# Exploring an antibody interface with SoxR, mutation by mutation

The target is the HTH merR-type domain of the redox-sensitive transcriptional activator SoxR from Escherichia coli.

Target sequence: LLTPGEVAKRSGVAVSALHFYESKGLITSIRNSGNQRRYKRDVLRYVAIIKIAQRIGIPLATIGEAFGV

Starting antibody Fv, numbered sequentially along each chain: VH: EVQLLESGGGLVQPGGSLRLSCAASGFNVSKKNMSWVRQAPGKGLEWVSSIYRLFNEIYYADSVKGRFTISRDNSKNTLYLQMNSLRAEDTAVYYCARLPGIYNPAQASKAVWGQGTTVTVSS VL: QAVLTQPASLSASPGASASLTCTLRSGINVDYEHIYWYQQKPGSPPQYLLRYQSDYSKQQGSGVPSRFSGSKDASANAGILLISGLQSEDEADYYCMIHYGSGIVFGGGTKLTVL

Computed backbone of the complex, before any changes:
Amino acid sequence: LLTPGEVAKRSGVAVSALHFYESKGLITSIRNSGNQRRYKRDVLRYVAIIKIAQRIGIPLATIGEAFGV
Amino acid sequence: EVQLLESGGGLVQPGGSLRLSCAASGFNVSKKNMSWVRQAPGKGLEWVSSIYRLFNEIYYADSVKGRFTISRDNSKNTLYLQMNSLRAEDTAVYYCARLPGIYNPAQASKAVWGQGTTVTVSS
Amino acid sequence: QAVLTQPASLSASPGASASLTCTLRSGINVDYEHIYWYQQKPGSPPQYLLRYQSDYSKQQGSGVPSRFSGSKDASANAGILLISGLQSEDEADYYCMIHYGSGIVFGGGTKLTVL
């Protein structure tokens, strides 16, 4: 599992963006016994997709519809 | 009220083809992750295929790859499963389902299952 | 080797508790999985009961009584569905499910008999 800091560093997004994407149902975390977020490595692909969509001007709400949220 | 209604099942010989339909009401099938799940007589549930909303990514169980094709028609709000080269082991009740996707497990409370349509593959 | 293993049957008395296990194959860590549980009565499609990942990430299905709950036994690499205060209508088949690879895998199911 990856920490939010590790995902943020590798994906080029802020940790606050990861929390925000999760609140919108775009990604999912694993919660450990201390309620800390951890991510499976495949989350890196999903964050990259979201980041590209935002870069080309797709609103986050529209990205959520595309994810079936 | 959210509903799924499967149709198109029947008796078919080995090597034959069928197309199953799943008519949705109360939501747009094009905007959700949709799946087919089957259950052989007296057996458990087996996932068959899913179509994910994101990029219309499509995945199949190994047992059906190359023989089955999932699709949807947004104008008819209908999910399809084209089944070719049918085998006796494909005999089952086929359920259309709206199941949680890989990206959003929090959607599990919105799971919807149809009543199923029966496919029998027999000589 | 099956990805998810459930005992084929389990019996328990009315008013008692039943623990239904869903054991994950070696190489899959139960702590990292969201475990979904479904109930199926004869002649009916499955119905969603609950999802459990941890005490911080879980969800009860709409209308599902609180006597149904999820947990995990990490030492056995297993998800658990606990049904307390068993009632006769709890007699059903129970399936666990996880996301696996790009798809979905169900356990083989447990037939719960209430007698």

All structures and binding effects here are computed predictions, not experimental measurements.

## 1. What does VH Y103H do in CDR-H3?

Result: Predicted affinity rises slightly, and this variant becomes the current lead. The smaller histidine ring rests against SoxR's Y46, just as the tyrosine does. Next door, VH N104 moves its hydrogen bond from the target backbone at F67 to G25, while VH L54 loses its packing against target A66. These shifts offer no clear explanation for the small gain.

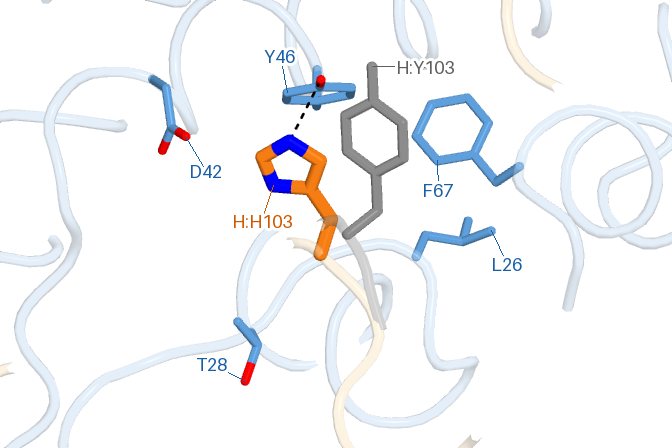
VH Y103H, with the old side chain in gray, the new one in orange and target residues L26, T28, D42, Y46 and F67 in blue. Only one of the repeated predictions is pictured each time, with dashes for its possible hydrogen bonds; the text goes by what most predictions agree on, which may be fewer bonds.

## 2. How does a longer side chain fare in VL S57Q?

Result: Predicted affinity holds about steady, so serine stays. In CDR-L2, serine only grazes SoxR's R31. Glutamine lies against that arginine and hydrogen-bonds to target E22 and S29. Elsewhere, hydrogen bonds from VH N104 to target G25 and from VL Y32 to target K40 disappear, which may cancel the benefit.

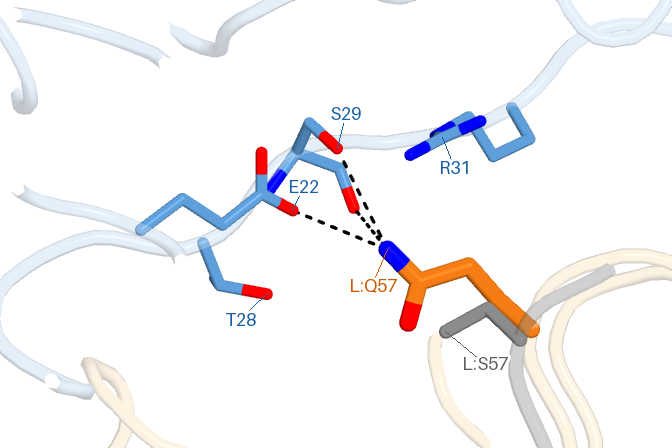
VL S57Q beside target residues E22, T28, S29 and R31.

## 3. What follows from VH K31H in CDR-H1?

Result: There is little change in predicted affinity, and the mutation is not kept. Lysine skims SoxR's E65 and G68, whereas histidine forms a hydrogen bond with E65. Among other shifts, the backbone bond between VH L54 and target A66 is lost, suggesting an even exchange.

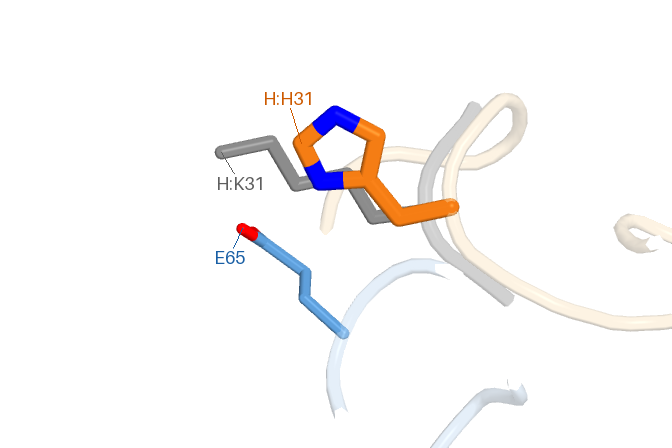
VH K31H with target residue E65.

## 4. Does the length of the acid matter in VH E57D?

Result: Predicted affinity is essentially unchanged, and the current lead keeps glutamate. Either acid at this CDR-H2 position forms a salt bridge with SoxR's positively charged R45. Nearby contacts rearrange, but the charge pairing appears to tolerate a shorter side chain.

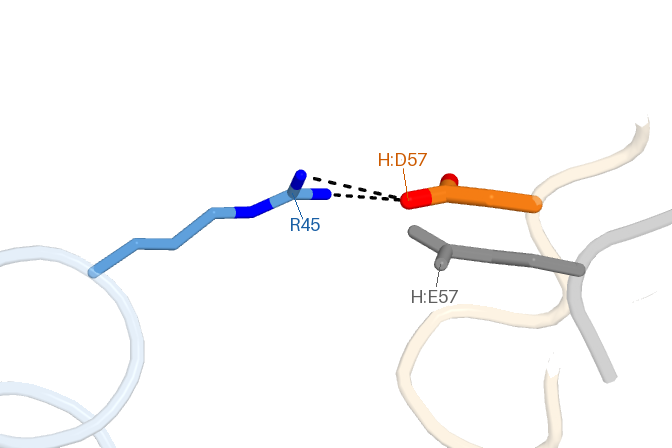
VH E57D with target residue R45.

## 5. What happens when VH K32L removes a charge?

Result: Predicted affinity hardly moves, so leucine is set aside. The CDR-H1 lysine brushes G68 and V69 at the end of the target chain, and leucine settles more closely against G68. The model also gains a salt bridge between VH K31 and target E65 but loses the one between VH E57 and target R45, so the changes may balance.

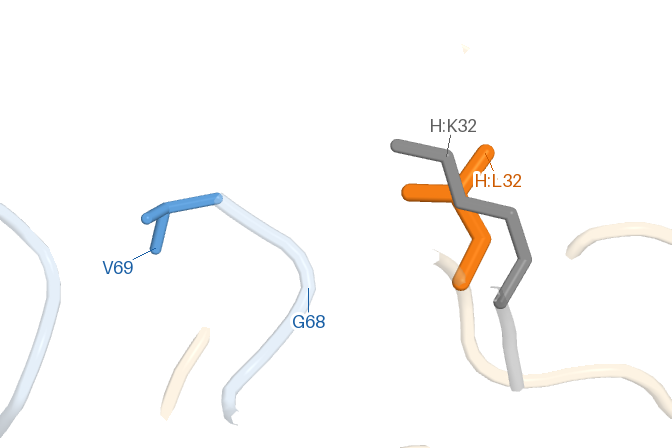
VH K32L near target residues G68 and V69.

## 6. How does CDR-H3 respond to VH N104G?

Result: The variant roughly matches the current lead in predicted affinity and does not replace it. Asparagine sits against SoxR's G25 and hydrogen-bonds to its backbone. Glycine, lacking a side chain, bonds through its own backbone to target T28, which loses contact with VH P105. New polar contacts, including VH H103 with target D42, may help compensate.

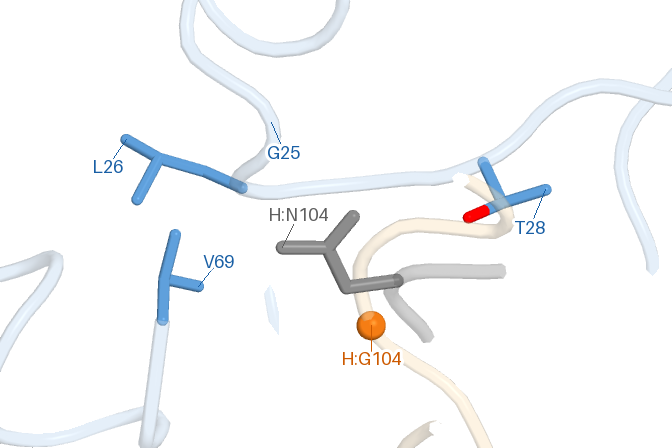
VH N104G among target residues G25, L26, T28 and V69.

## 7. What is the effect of VL Q53V in CDR-L2?

Result: Predicted affinity falls sharply, and glutamine stays. It lies against SoxR's I30 and hydrogen-bonds to the backbone of R31, both in a target strand. Valine is shorter and has no polar side-chain group, which plausibly accounts for the loss. The variant cannot be placed reliably on the target, so its own contacts are unknown.

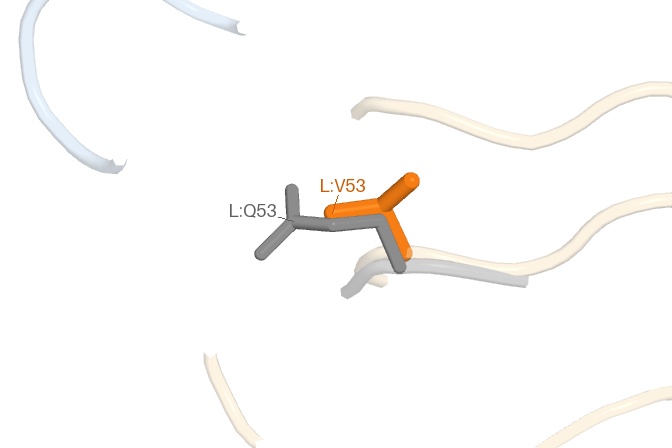
VL Q53V, with the old binder laid onto the new pose and no target residue near enough to draw.

## 8. What comes of trading a ring for a small polar group in VL Y56S?

Result: Predicted affinity falls, leaving the current lead in place. This CDR-L2 tyrosine leans on SoxR's R31 and N35, offering a broad surface that serine cannot match. Lost packing is a likely cause, although the variant's modelled position is too uncertain to confirm it.

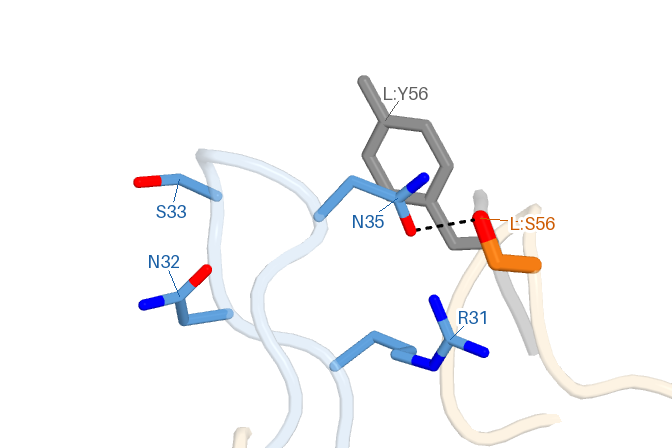
VL Y56S with target residues R31, N32, S33 and N35.

## 9. What does an amide in place of an acid do in VL E33Q?

Result: Predicted affinity stays about level, and the mutation is not adopted. The CDR-L1 glutamate forms a salt bridge with SoxR's K40, while neutral glutamine makes only glancing contact. Either that bridge contributes little, or a new one between VH K31 and target E65 makes up for it.

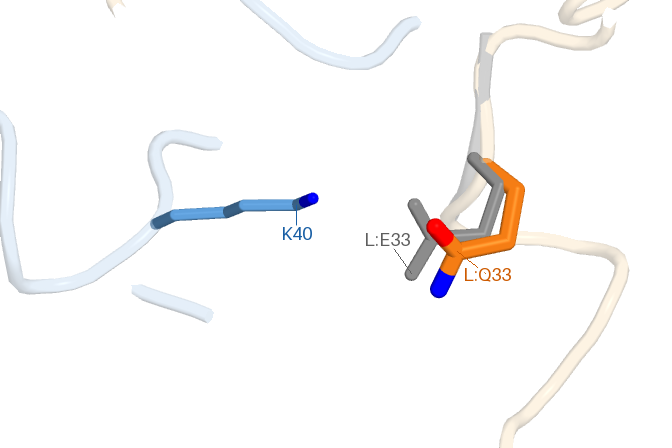
VL E33Q with target residue K40.

## 10. How does a larger ring fare in VL Y32W?

Result: No appreciable change in predicted affinity follows, so tyrosine remains. Both rings at this CDR-L1 position touch SoxR's first residue, L1. Tryptophan also reaches target I30, but the backbone hydrogen bond to target K40 is gone. The extra surface brings no evident net benefit.

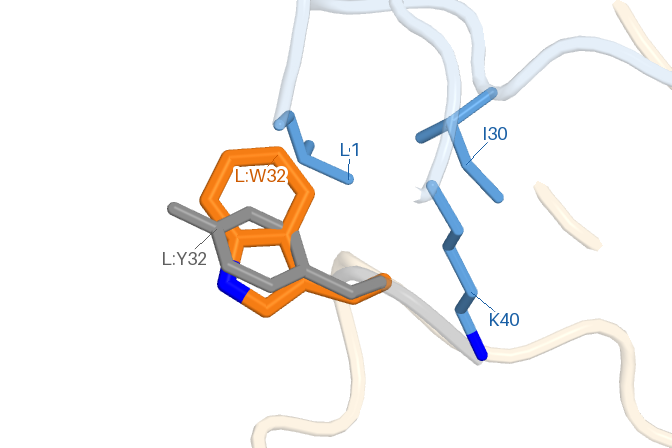
VL Y32W beside target residues L1, I30 and K40.

## 11. What happens when VL S54Y adds a ring to CDR-L2?

Result: Predicted affinity falls steeply, and the variant is dropped. In the current lead, serine makes only light contact with SoxR's R31. A bulky tyrosine may not fit so close to the target strand, or it may distort the binder loop. With no trustworthy pose for the variant, both ideas remain inferences.

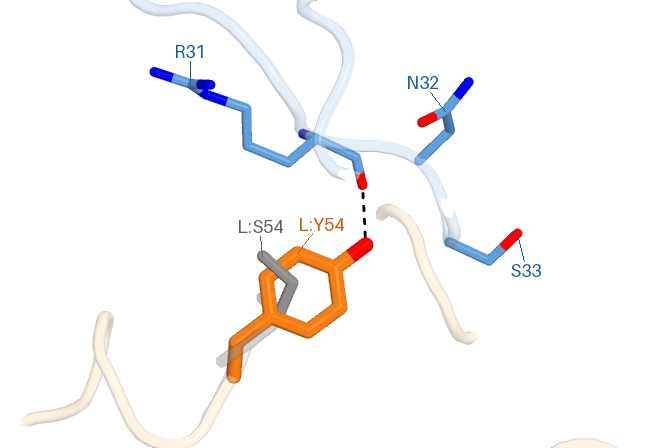
VL S54Y with target residues R31, N32 and S33.

## 12. What does VL H34N change in CDR-L1?

Result: Predicted affinity is much the same, and histidine is retained. It sits at the fringe of SoxR's T28, S29 and I30, while the smaller asparagine only grazes I30. Several VH contacts shift as well, but the swap itself seems to put little at stake.

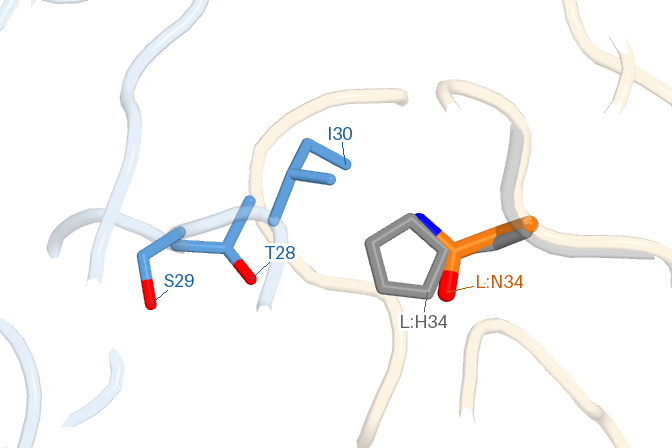
VL H34N near target residues T28, S29 and I30.

## 13. How does a flexible side chain fare in VL Y32M?

Result: Predicted affinity shows no clear rise or fall, so the current lead stands. Methionine preserves the contact with SoxR's L1 but gives up the backbone hydrogen bond to target K40. Meanwhile, VH A106 comes against target T28. An aromatic ring does not appear necessary at VL position 32.

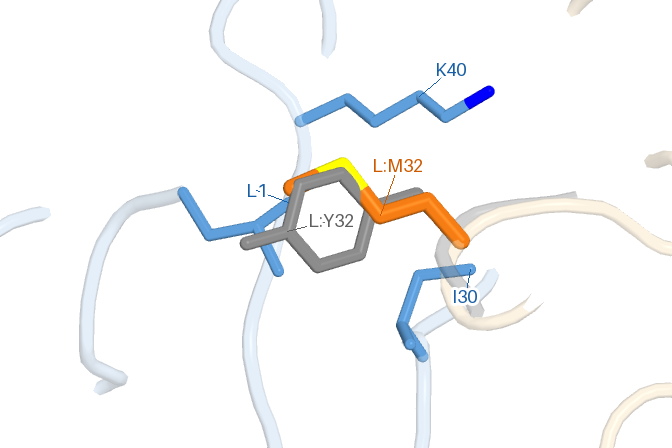
VL Y32M beside target residues L1, I30 and K40.

## 14. What does an aromatic side chain do in VL Q53F?

Result: There is a large fall in predicted affinity, and phenylalanine is rejected. Its ring could in principle cover SoxR's I30, but it cannot reproduce glutamine's hydrogen bond to the target backbone at R31. No dependable pose emerges. Since valine also fares poorly, the site probably needs glutamine's shape or polar tip more than hydrophobic surface.

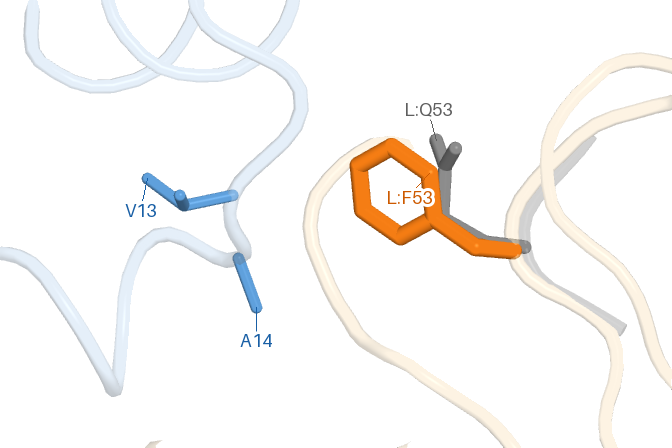
VL Q53F, with the old binder laid onto the new pose and target residues V13 and A14 drawn.

## 15. What happens when VL Y32D introduces an acid?

Result: Predicted affinity rises a little, and the mutation joins VH Y103H in the current lead. Like tyrosine, aspartate touches SoxR's L1 and hydrogen-bonds through its backbone to target K40, so the contacts do not explain the gain. A negative charge near that lysine might help, which would fit the flat results for uncharged tryptophan and methionine, but no new salt bridge appears.

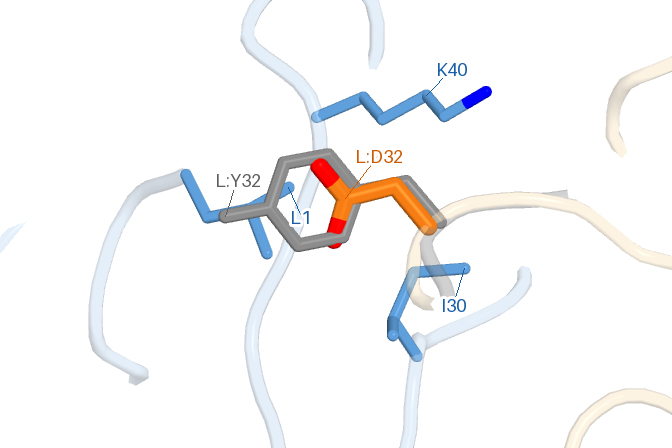
VL Y32D beside target residues L1, I30 and K40.

## 16. How does CDR-H2 respond to VH R53V?

Result: Predicted affinity rises, making this variant the current lead. Arginine stretches along SoxR's A66, F67 and G68 and hydrogen-bonds to the target backbone at E65. Valine keeps only the packing against A66 and G68. A compact nonpolar group may suit these small residues at the end of a helix, avoiding the cost of immobilizing a long, charged side chain and stripping away its water.

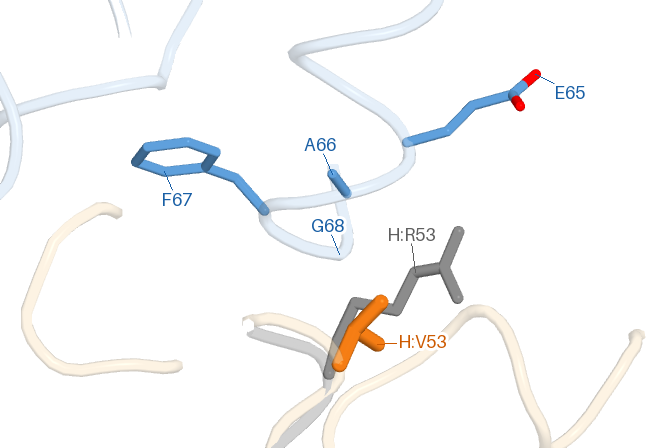
VH R53V with target residues E65, A66, F67 and G68.

## 17. What does VL Y56S do in this new background?

Result: Predicted affinity falls again, so tyrosine stays. Here the ring spans SoxR's R31, S33 and N35. Serine still touches R31 and forms a hydrogen bond with N35, but covers less of this patch. The bond from VL S54 to the target's R31 backbone also disappears, along with some CDR-H3 contacts. The new hydrogen bond apparently cannot repay these losses.

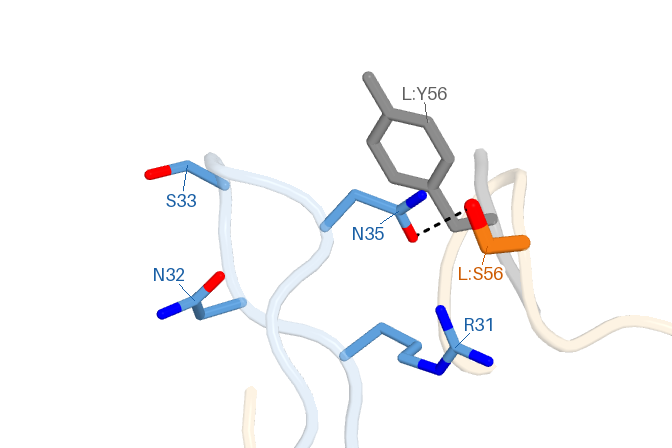
VL Y56S alongside target residues R31, N32, S33 and N35.

## 18. How does a branched side chain fare in VL Y56T?

Result: With threonine, predicted affinity falls, and the current lead is kept. Threonine touches and hydrogen-bonds to SoxR's N35, but gives up tyrosine's contacts with target R31 and S33. CDR-H3 contacts also rearrange. Together with serine, this suggests that a hydroxyl on a short side chain is no substitute for the ring's reach.

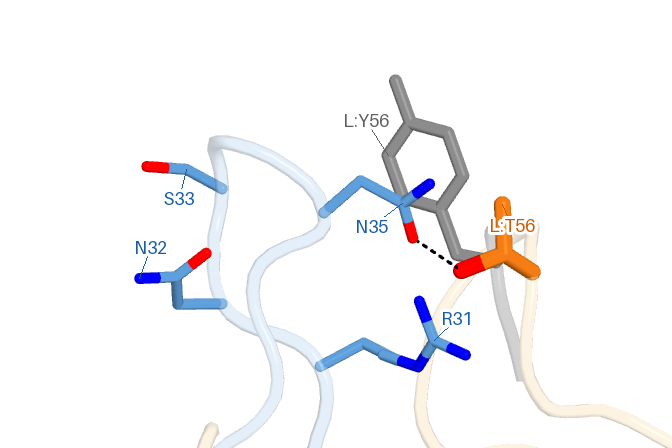
VL Y56T alongside target residues R31, N32, S33 and N35.

## The best design

The best design overall is VH R53V + VH Y103H + VL Y32D. Its predicted affinity is far above that of the starting antibody, and its interface is modelled with moderate confidence.

Final sequence: VH: EVQLLESGGGLVQPGGSLRLSCAASGFNVSKKNMSWVRQAPGKGLEWVSSIYVLFNEIYYADSVKGRFTISRDNSKNTLYLQMNSLRAEDTAVYYCARLPGIHNPAQASKAVWGQGTTVTVSS VL: QAVLTQPASLSASPGASASLTCTLRSGINVDDEHIYWYQQKPGSPPQYLLRYQSDYSKQQGSGVPSRFSGSKDASANAGILLISGLQSEDEADYYCMIHYGSGIVFGGGTKLTVL

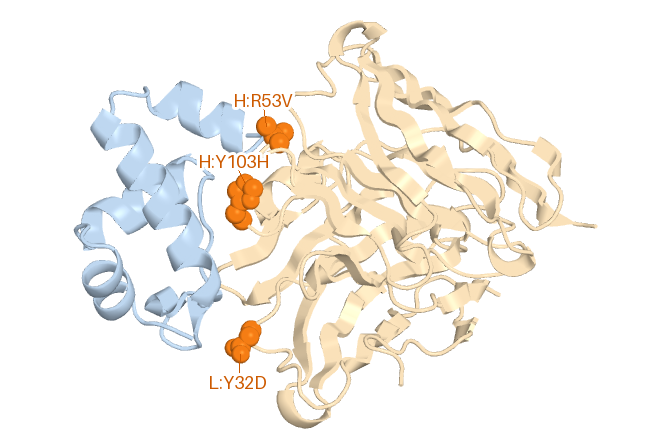
The final complex, with SoxR in pale blue, the binder in pale orange and the side chains that differ from the start as orange spheres.

## What SoxR wants from a binder

The predictions are most sensitive where CDR-L2 meets the target from I30 to N35. They favor glutamine at VL 53 to cover target I30 and bond to the R31 backbone, a small serine at VL 54, and a broad tyrosine ring at VL 56.

On the VH side, the predictions favor largely nonpolar contact with the target's helices. Compact VH V53 is preferred to arginine beside target A66 and G68. VH L54, F55 and I102 cover target Y46, I49 and F67 between them, though no variant tests them. Histidine has a slight edge over tyrosine at VH 103, where it ends up among target L26, Y46 and F67 and hydrogen-bonds to the target backbone.

CDR-L1 is more permissive, with a mild preference for aspartate at VL 32, near target L1 and K40. Either acid serves at VH 57, opposite target R45.

The predictions argue against hydrophobic replacements at VL 53, bulk at VL 54 and small polar residues at VL 56. They also give little reward for simply adding hydrogen bonds, as at VL 57 or VH 31, when other contacts are lost in return.